Nanobody designs against a cellulose-binding domain-containing protein

The target is a cellulose-binding domain-containing protein from the Mycobacterium ulcerans group, possibly one domain of it: MLNGESCTSAPDLAPASAPPPPSADDAAATLAVISQWNTGFVANYEIANTGSTALDGWKLEFDLPADESVTRAWSSKLSKTGTHYVLTPESYNTTIAPGSSGTVGFQAAQTSTYSAPANCQLNGKTCGDGPAPTASVRH

The starting nanobody, numbered sequentially along the chain, is: EVQLVESGGGLVQAGGSLRLFCAASGFTVSDYYMAWLRQAPGKRREWVALIIDGGLTFYADSVKDRFTISRDNAKNTVSLQMNSLKPEDTAIYFCARYITGGRLLWGQGTQVTVSS

Predicted complex (target, then binder):
């Protein structure tokens, strides 16, 4: 005769694994909204070289919804096709040294509520927004 | 040490004008994005005007064409000229410096009160 039920299991708290090593050719772009109002916003992208070699040339791309449009950019050259936007370097910020970053900014108009830029790519790779997780599994 | 000190606030009638000043020390205002924000009683602090390090200026819709942000590099100051003031402009006005990640350093503020 079995009398006794175990309590519910303890929380499943595994420790975070060790962080991955840095990559040699790693870069990220992170959006920071500087100012917002009813018909527009100003934002920066911080372009970080998180790798071990110089980043020579960068191309930052993103989409805005149809009710938003970039009207100005600075510290970069702006082009657009429909709702797709491309920022490329000026002569003075083409190269970003390892462990360093560069800042570019833009003003956008909006006709309804703010939506963040989407589909961010840096040199054809996803921008890797936000804080990195403390753990990655390598296999 | 980095400091921002606002001045020039006061009581003004609707339709009037007022000029705010922000004295900066410990850094050069032309090297940073500088802004004015305001906080009305019981409201969140809201952005009003921005001047970037290249000199371009930007304004909230509620103040566009009435307010002008400018800087005086010789005096290391930022100013806000406020024209055609309305009672809804009543607030504490803060000068701010942007730092990396969109974070702000701001001063103690100066009170603007617009009577109808």
């Amino acid at each position: 005769m079995l009398n006794g039920e175990s309590c519910t299991s303890a929380p499943d708290l595994a420790p975070a694994s060790a962080p991955p090593p840095p990559s040699a050719d790693d870069a990220a772009a992170t959006l920071a909204v500087i100012s917002q109002w009813n018909t527009g916003f100003v934002a920066n992208y911080e372009i970080a070289n998180t790798g071990s070699t110089a980043l020579d040339g960068w191309k930052l791309e993103f989409d805005l919804p149809a009710d938003e449009s970039v009207t100005r950019a600075w510290s970069s050259k702006l082009s657009k096709t429909g709702t797709h936007y491309v920022l490329t370097p000026e002569s003075y910020n083409t190269t970003i040294a390892p462990g360093s970053s560069g800042t570019v900014g833009f003003q956008a108009a909006q006709t309804s509520t703010y939506s963040a830029p989407a589909n961010c790519q840096l040199n054809g790779k996803t921008c890797g927004d936000g804080p990195a997780p403390t753990a990655s599994v390598r296999h | 040490e980095v400091q921002l000190v606002e001045s020039g606030g006061g009581l003004v009638q609707a339709g009037g004008s007022l000029r705010l000043f922000c004295a900066a020390s410990g850094f050069t205002v032309s090297d940073y994005y500088m802004a004015w924000l305001r906080q009305a009683p019981g409201k969140r602090r809201e952005w009003v005007a921005l001047i970037i390090d290249g000199g371009l200026t930007f304004y909230a819709d509620s103040v566009k064409d009435r307010f002008t942000i400018s800087r005086d590099n010789a005096k290391n100051t930022v100013s806000l000229q406020m024209n055609s003031l309305k009672p809804e402009d009543t607030a504490i006005y803060f000068c701010a410096r942007y730092i990396t990640g969109g974070r702000l350093l701001w001063g103690q503020g100066t009170q603007v009160t617009v009577s109808s």

All structures and binding effects described here are inferred by computation rather than observed.

The first design combines three binder replacements: glycine 54 to leucine, glycine 102 to arginine and leucine 104 to tryptophan. Predicted binding is greatly enhanced. Neither Gly54 in CDR2 nor Leu104 in CDR3 had a steady contact, whereas Leu54 packs against target Trp74 and Trp104 against target Ile34. Position 102 stays peripheral, brushing target Ala32 and now Pro131 instead of Ile34. As the pose shifts, binder Trp47 gains target Gln36, and binder Tyr98 loses its hydrogen bond to the Ile34 backbone. Added hydrophobic burial plausibly helps, though the credit cannot be divided here. This becomes the parent, the design on which further replacements are made.

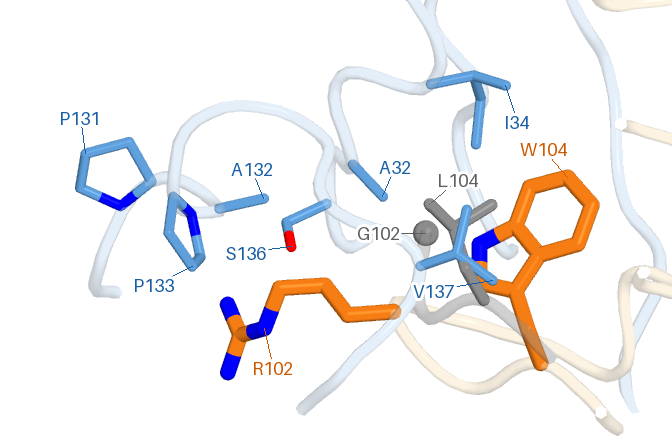
Glycine 102 to arginine and leucine 104 to tryptophan near target Ala32, Ile34 and Pro131, with old side chains gray, new ones orange and target residues blue. Only one of the repeated predictions is pictured each time, with dashes for its possible hydrogen bonds; a bond that most other predictions lack is treated as absent in the text.

What tyrosine 33 to isoleucine, leucine 56 to histidine and glycine 101 to serine together do to predicted binding is reduce it sharply. No reliable pose emerges. In the parent, Tyr33 of CDR1 packs against target Ile34, Asn44 and Trp74 and hydrogen-bonds to the last two, Leu56 rests on target Arg72, and Gly101 grazes target Ala32, Ile34 and Glu46. Isoleucine cannot make those hydrogen bonds, but any of the replacements could be responsible.

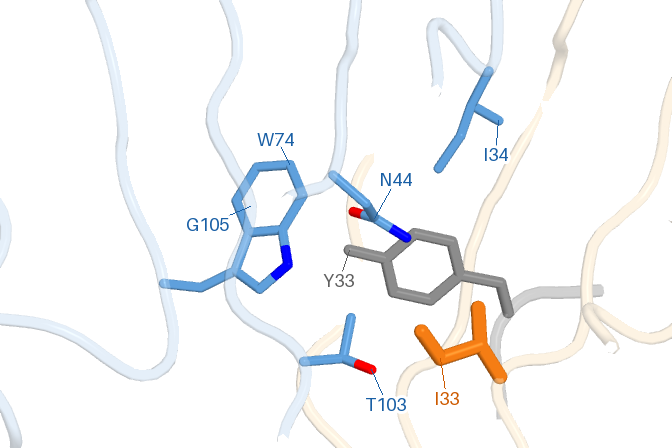
Tyrosine 33 to isoleucine, with target Ile34, Asn44 and Trp74.

Tyrosine 33 to glutamate, on its own, is predicted to be strongly detrimental. The binder again cannot be placed with confidence. Glutamate can accept hydrogen bonds, but it probably makes a poor substitute for a ring lying against target Ile34 and Trp74, and burying its charge would be costly.

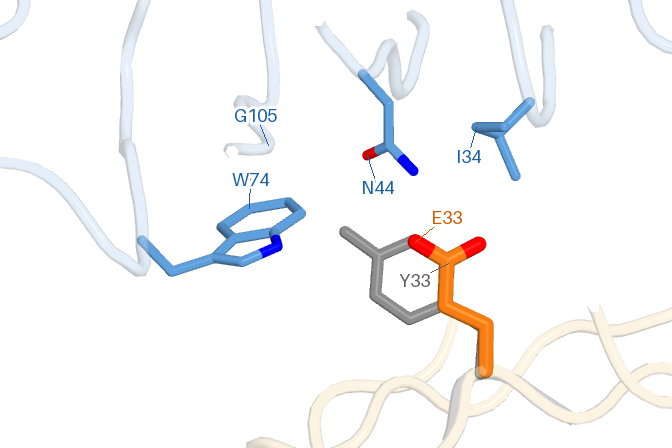
Tyrosine 33 to glutamate, laid onto the parent's pose, with target Ile34, Asn44 and Trp74.

Following leucine 50 to glutamine, tyrosine 98 to leucine and arginine 102 to valine, the target is expected to be bound far worse than by the parent. There is no dependable pose to inspect. The parent's Leu50, in CDR2, packs against target Ile34 and Val42, while its Tyr98, in CDR3, packs against Ile34 and hydrogen-bonds to target Asn44. Putting an amide on a hydrophobic patch and removing that hydroxyl could both hurt, as could losing Arg102.

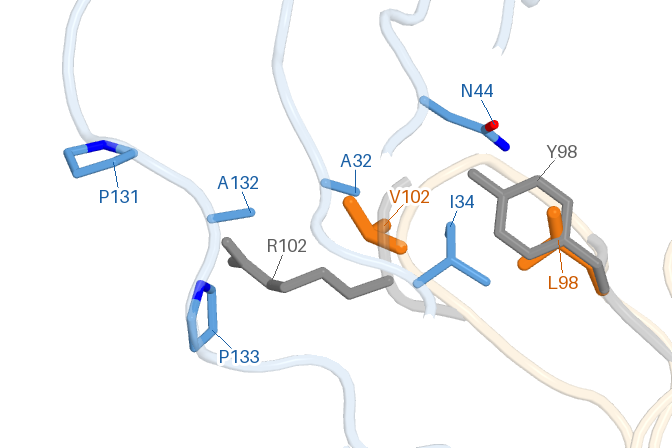
Arginine 102 to valine and tyrosine 98 to leucine, laid onto the parent's pose, with target Ala32, Ile34, Asn44 and Pro131.

With tyrosine 33 to glutamine, modelled binding worsens. In a shifted pose, Gln33 still hydrogen-bonds to target Asn44, but the packing and the bond to target Trp74 are gone. A neutral amide is tolerated better than glutamate, yet the site seems to need the ring as well as a polar tip.

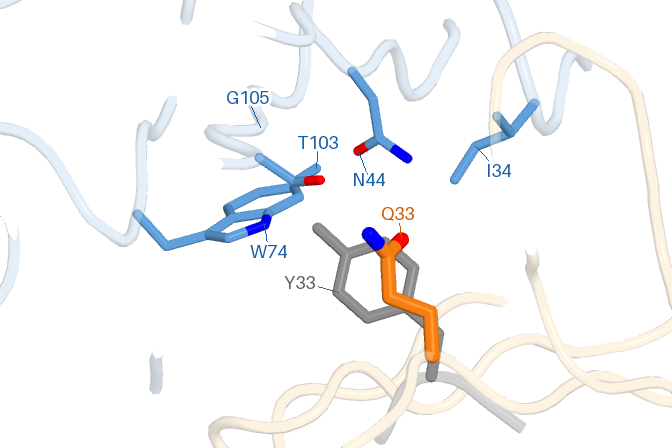
Tyrosine 33 to glutamine, with target Ile34, Asn44 and Trp74.

Taken alone, tyrosine 59 to valine is predicted to make the nanobody bind less tightly than the parent. This CDR2 tyrosine only skims target Trp37, and valine makes no steady contact. The pose moves and binder Trp47 loses target Gln36. So little direct contact hardly explains the loss; Tyr59 may instead support its neighbors in the binder.

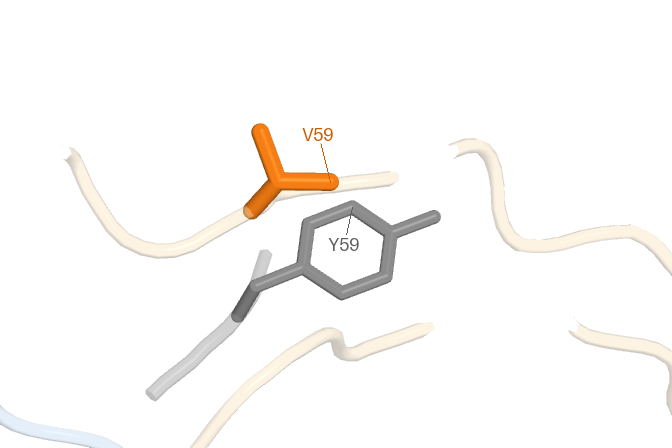
Tyrosine 59 to valine, with no target residue close enough to be drawn.

Here leucine 50 to tyrosine is examined. Predicted binding is severely diminished. No convincing complex is obtained. Leucine fits against target Ile34 and Val42, and a longer, rigid ring with a hydroxyl may simply not fit that space.

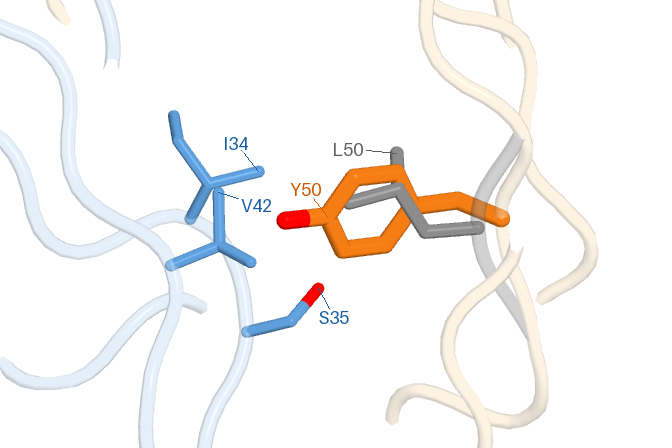
Leucine 50 to tyrosine, laid onto the parent's pose, with target Ile34, Ser35 and Val42.

What glycine 101 to asparagine does to computed binding is reduce it substantially. Asn101 only brushes target Leu31 and Ala32. The pose changes, and binder Trp47, Leu54 and Leu56 lose target Gln36, Trp74 and Arg72 respectively, although binder Phe58 picks up Arg72. A side chain at this CDR3 position apparently disturbs the seating of the whole nanobody.

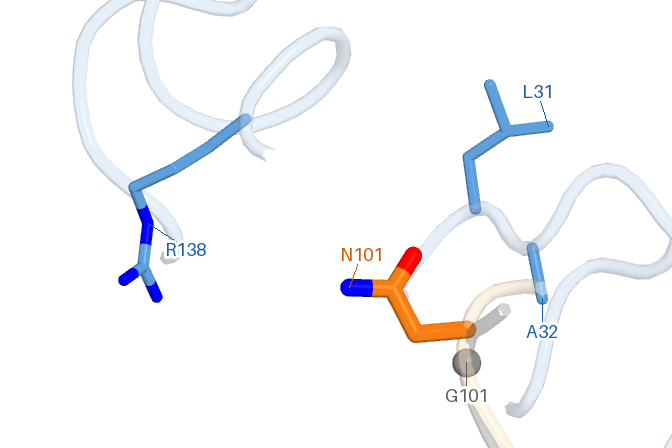
Glycine 101 to asparagine, with the parent laid onto the new pose, near target Leu31 and Ala32.

The combination of leucine 50 to isoleucine, glycine 101 to phenylalanine and arginine 102 to methionine is predicted to be highly detrimental. Yet new contacts appear in the shifted pose: Phe101 packs against target Thr30 and Glu46, its backbone and binder Tyr98 both hydrogen-bond to Glu46, and Met102 packs against target Ala32 and Val33. Meanwhile Ile50 keeps target Ile34 but loses Val42, and binder Trp47 loses its hydrogen bond to target Ser35. Gains at the edge seem not to repay losses at the center.

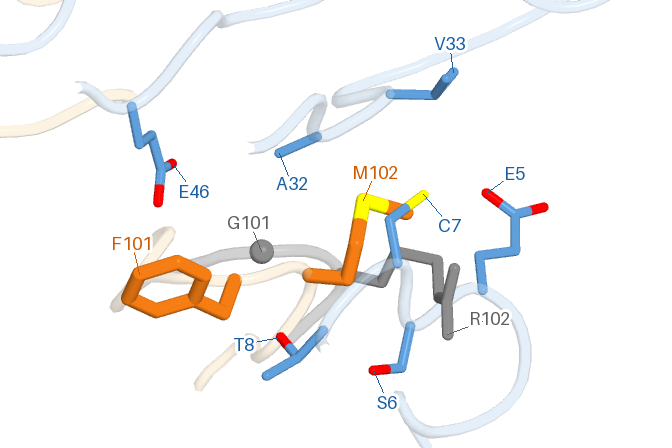
Arginine 102 to methionine and glycine 101 to phenylalanine, with the parent laid onto the new pose, near target Ala32, Val33 and Glu46.

Following tyrosine 33 to arginine, leucine 54 to tyrosine and tyrosine 59 to lysine, the target should, by prediction, be bound much more weakly. The pose is left uncertain. Both Tyr33 and Leu54 lay against target Trp74, and both tyrosines have already proved sensitive to single replacements, so this says little about tyrosine at 54.

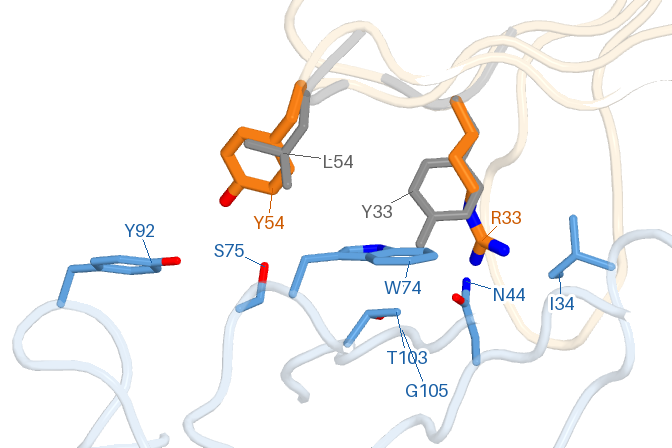
Tyrosine 33 to arginine and leucine 54 to tyrosine, laid onto the parent's pose, with target Ile34, Asn44 and Trp74.

With tryptophan 104 to leucine, predicted binding worsens markedly. The restored leucine has no steady contact where the indole reached target Ile34. In the altered pose, binder Trp47 loses target Gln36, binder Leu56 loses target Arg72, and binder Phe58 trades target Trp37 for Arg72. This reversion suggests that Trp104 contributes much to the first design's gain.

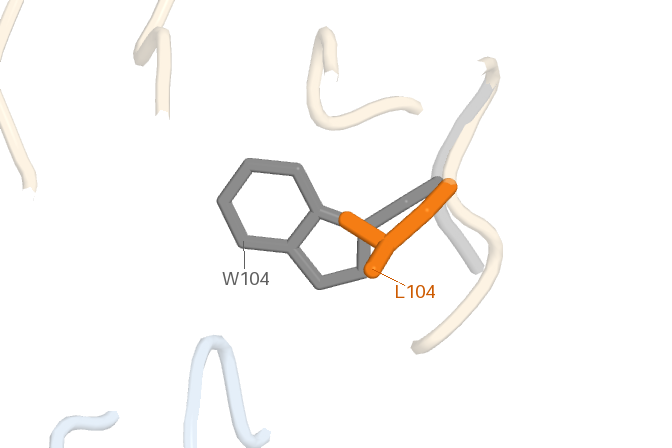
Tryptophan 104 to leucine, with the parent laid onto the new pose and no target residue close enough to be drawn.

Taken alone, the arginine 102 to methionine variant is expected to bind far less tightly than the parent. A light touch on target Ala32 and Pro131 becomes a light touch on Val33, which does not explain so large a drop. The pose does shift: binder Phe58 takes over target Arg72 from Leu56, and binder Asp61 bonds to target Thr39 while losing Trp37 and the Asn38 backbone. Arginine may help hold the parent's orientation.

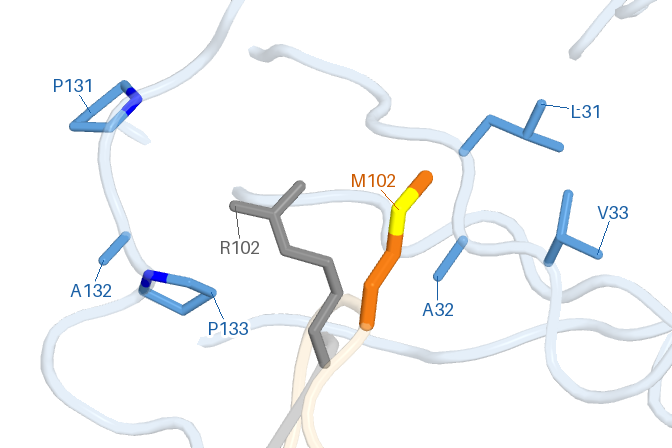
Arginine 102 to methionine, with target Ala32, Val33 and Pro131.

Here glycine 101 to aspartate is examined. Modelled binding is diminished. Asp101 hydrogen-bonds to the target Val33 backbone, and in the shifted pose binder Thr57 and Phe58 engage target Arg72 while binder Asp61 bonds to target Thr39. However, binder Trp47, Leu56 and Phe58 lose their packing against target Gln36, Arg72 and Trp37 respectively. As with asparagine, the loop probably needs glycine's small size or backbone freedom.

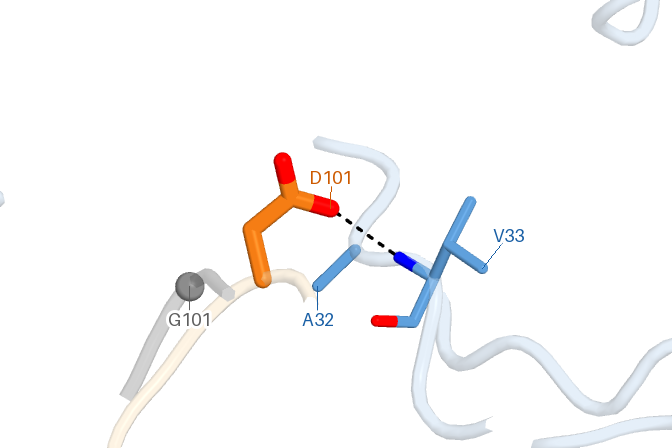
Glycine 101 to aspartate, with the parent laid onto the new pose, near target Ala32 and Val33.

What leucine 56 to asparagine does to predicted binding is weaken it greatly. Leucine packs against target Arg72, whereas Asn56 scarcely reaches it, and binder Trp47 loses target Gln36 as the pose moves. Arginine offers an aliphatic stem and a flat face as well as a charge, which presumably suits a nonpolar partner here.

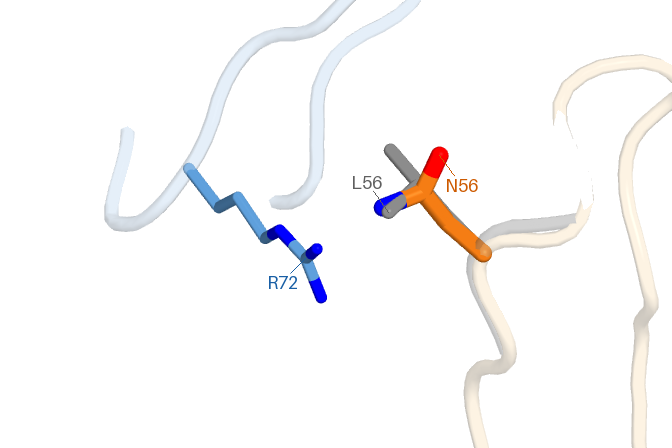
Leucine 56 to asparagine, with the parent laid onto the new pose, beside target Arg72.

For predicted binding, tryptophan 104 to tyrosine is strongly detrimental. Tyr104 hydrogen-bonds to the backbone of target Ile34 instead of packing against that residue, and the shifted binder again loses the contact of its Trp47 with target Gln36. Together with the leucine result, this points to a need for the broad indole surface.

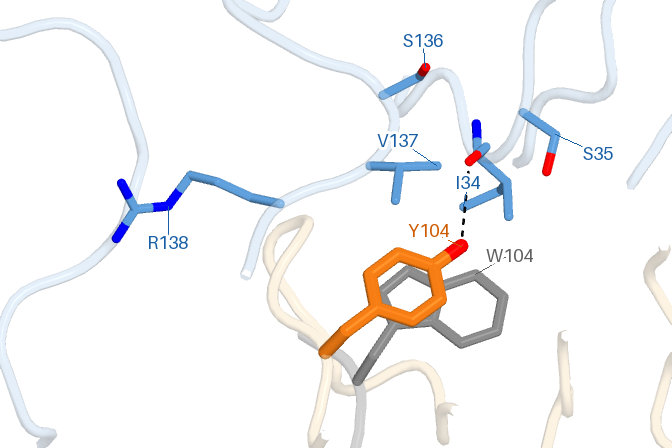
Tryptophan 104 to tyrosine, with target Ile34 and Ser35.

Following threonine 100 to glycine, the target is predicted to be bound better than by the parent. This CDR3 position gives up its hydrogen bond to target Glu46 and now only grazes it, but the pose adjusts and binder Arg102 bonds to the target Leu31 backbone. A second glycine may let the loop settle more comfortably. This design becomes the parent.

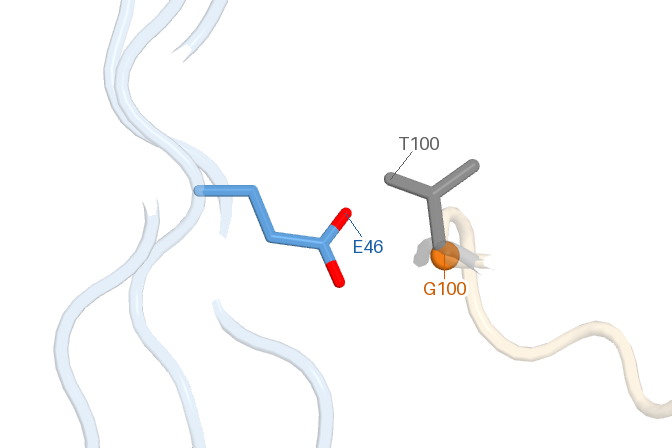
Threonine 100 to glycine, with the previous parent laid onto the new pose, beside target Glu46.

With aspartate 53 to histidine, computed binding improves over the new parent. Asp53 in CDR2 had no steady contact, and His53 lightly touches target Trp74 and Ser75 in a shifted pose. Those contacts are too faint to explain the gain, though removing a charge near the indole might help. The replacement is kept.

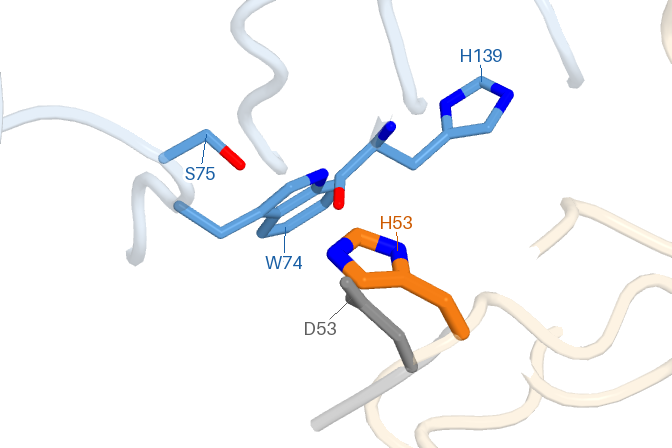
Aspartate 53 to histidine, with target Trp74 and Ser75.

The best design thus carries His53, Leu54, Gly100, Arg102 and Trp104. It has a confidently modelled interface and is predicted to bind far better than the starting nanobody: EVQLVESGGGLVQAGGSLRLFCAASGFTVSDYYMAWLRQAPGKRREWVALIIHLGLTFYADSVKDRFTISRDNAKNTVSLQMNSLKPEDTAIYFCARYIGGRRWLWGQGTQVTVSS

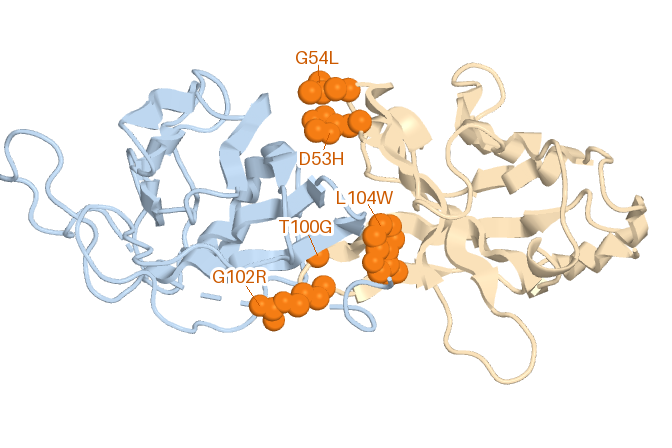
The final complex, with the target pale blue, the binder pale orange and side chains that differ from the start as orange spheres.

The predictions favor a binder that covers the hydrophobic strand residues Ile34, Val42 and Trp74 of the target. Binder position 33 wants tyrosine, which both packs and hydrogen-bonds at target Asn44 and Trp74. Target Ile34 is further covered by binder Leu50, Tyr98 and the large indole of Trp104, which in the final model also bonds to the target Asn3 backbone. Aliphatic binder residues suit the flank, with Ile52 and Leu54 on target Trp74, His53 nearby, and Leu56 on target Arg72. Binder Trp47, Phe58 and Asp61, never themselves replaced, hold the target stretch from Ser35 to Asn38, while binder Leu37 and Arg45 rest on target Leu2.

In CDR3, the predictions favor glycines at 100 and 101, with Tyr98 and the Gly101 backbone bonding to target Glu46, and arginine at 102 reaching the target Leu31 backbone. They argue against replacing binder Tyr33 or Tyr59, enlarging Leu50, putting a short polar residue at 56, adding a side chain at 101, or shrinking Trp104. A new hydrogen bond is not worth having here if it costs the hydrophobic packing.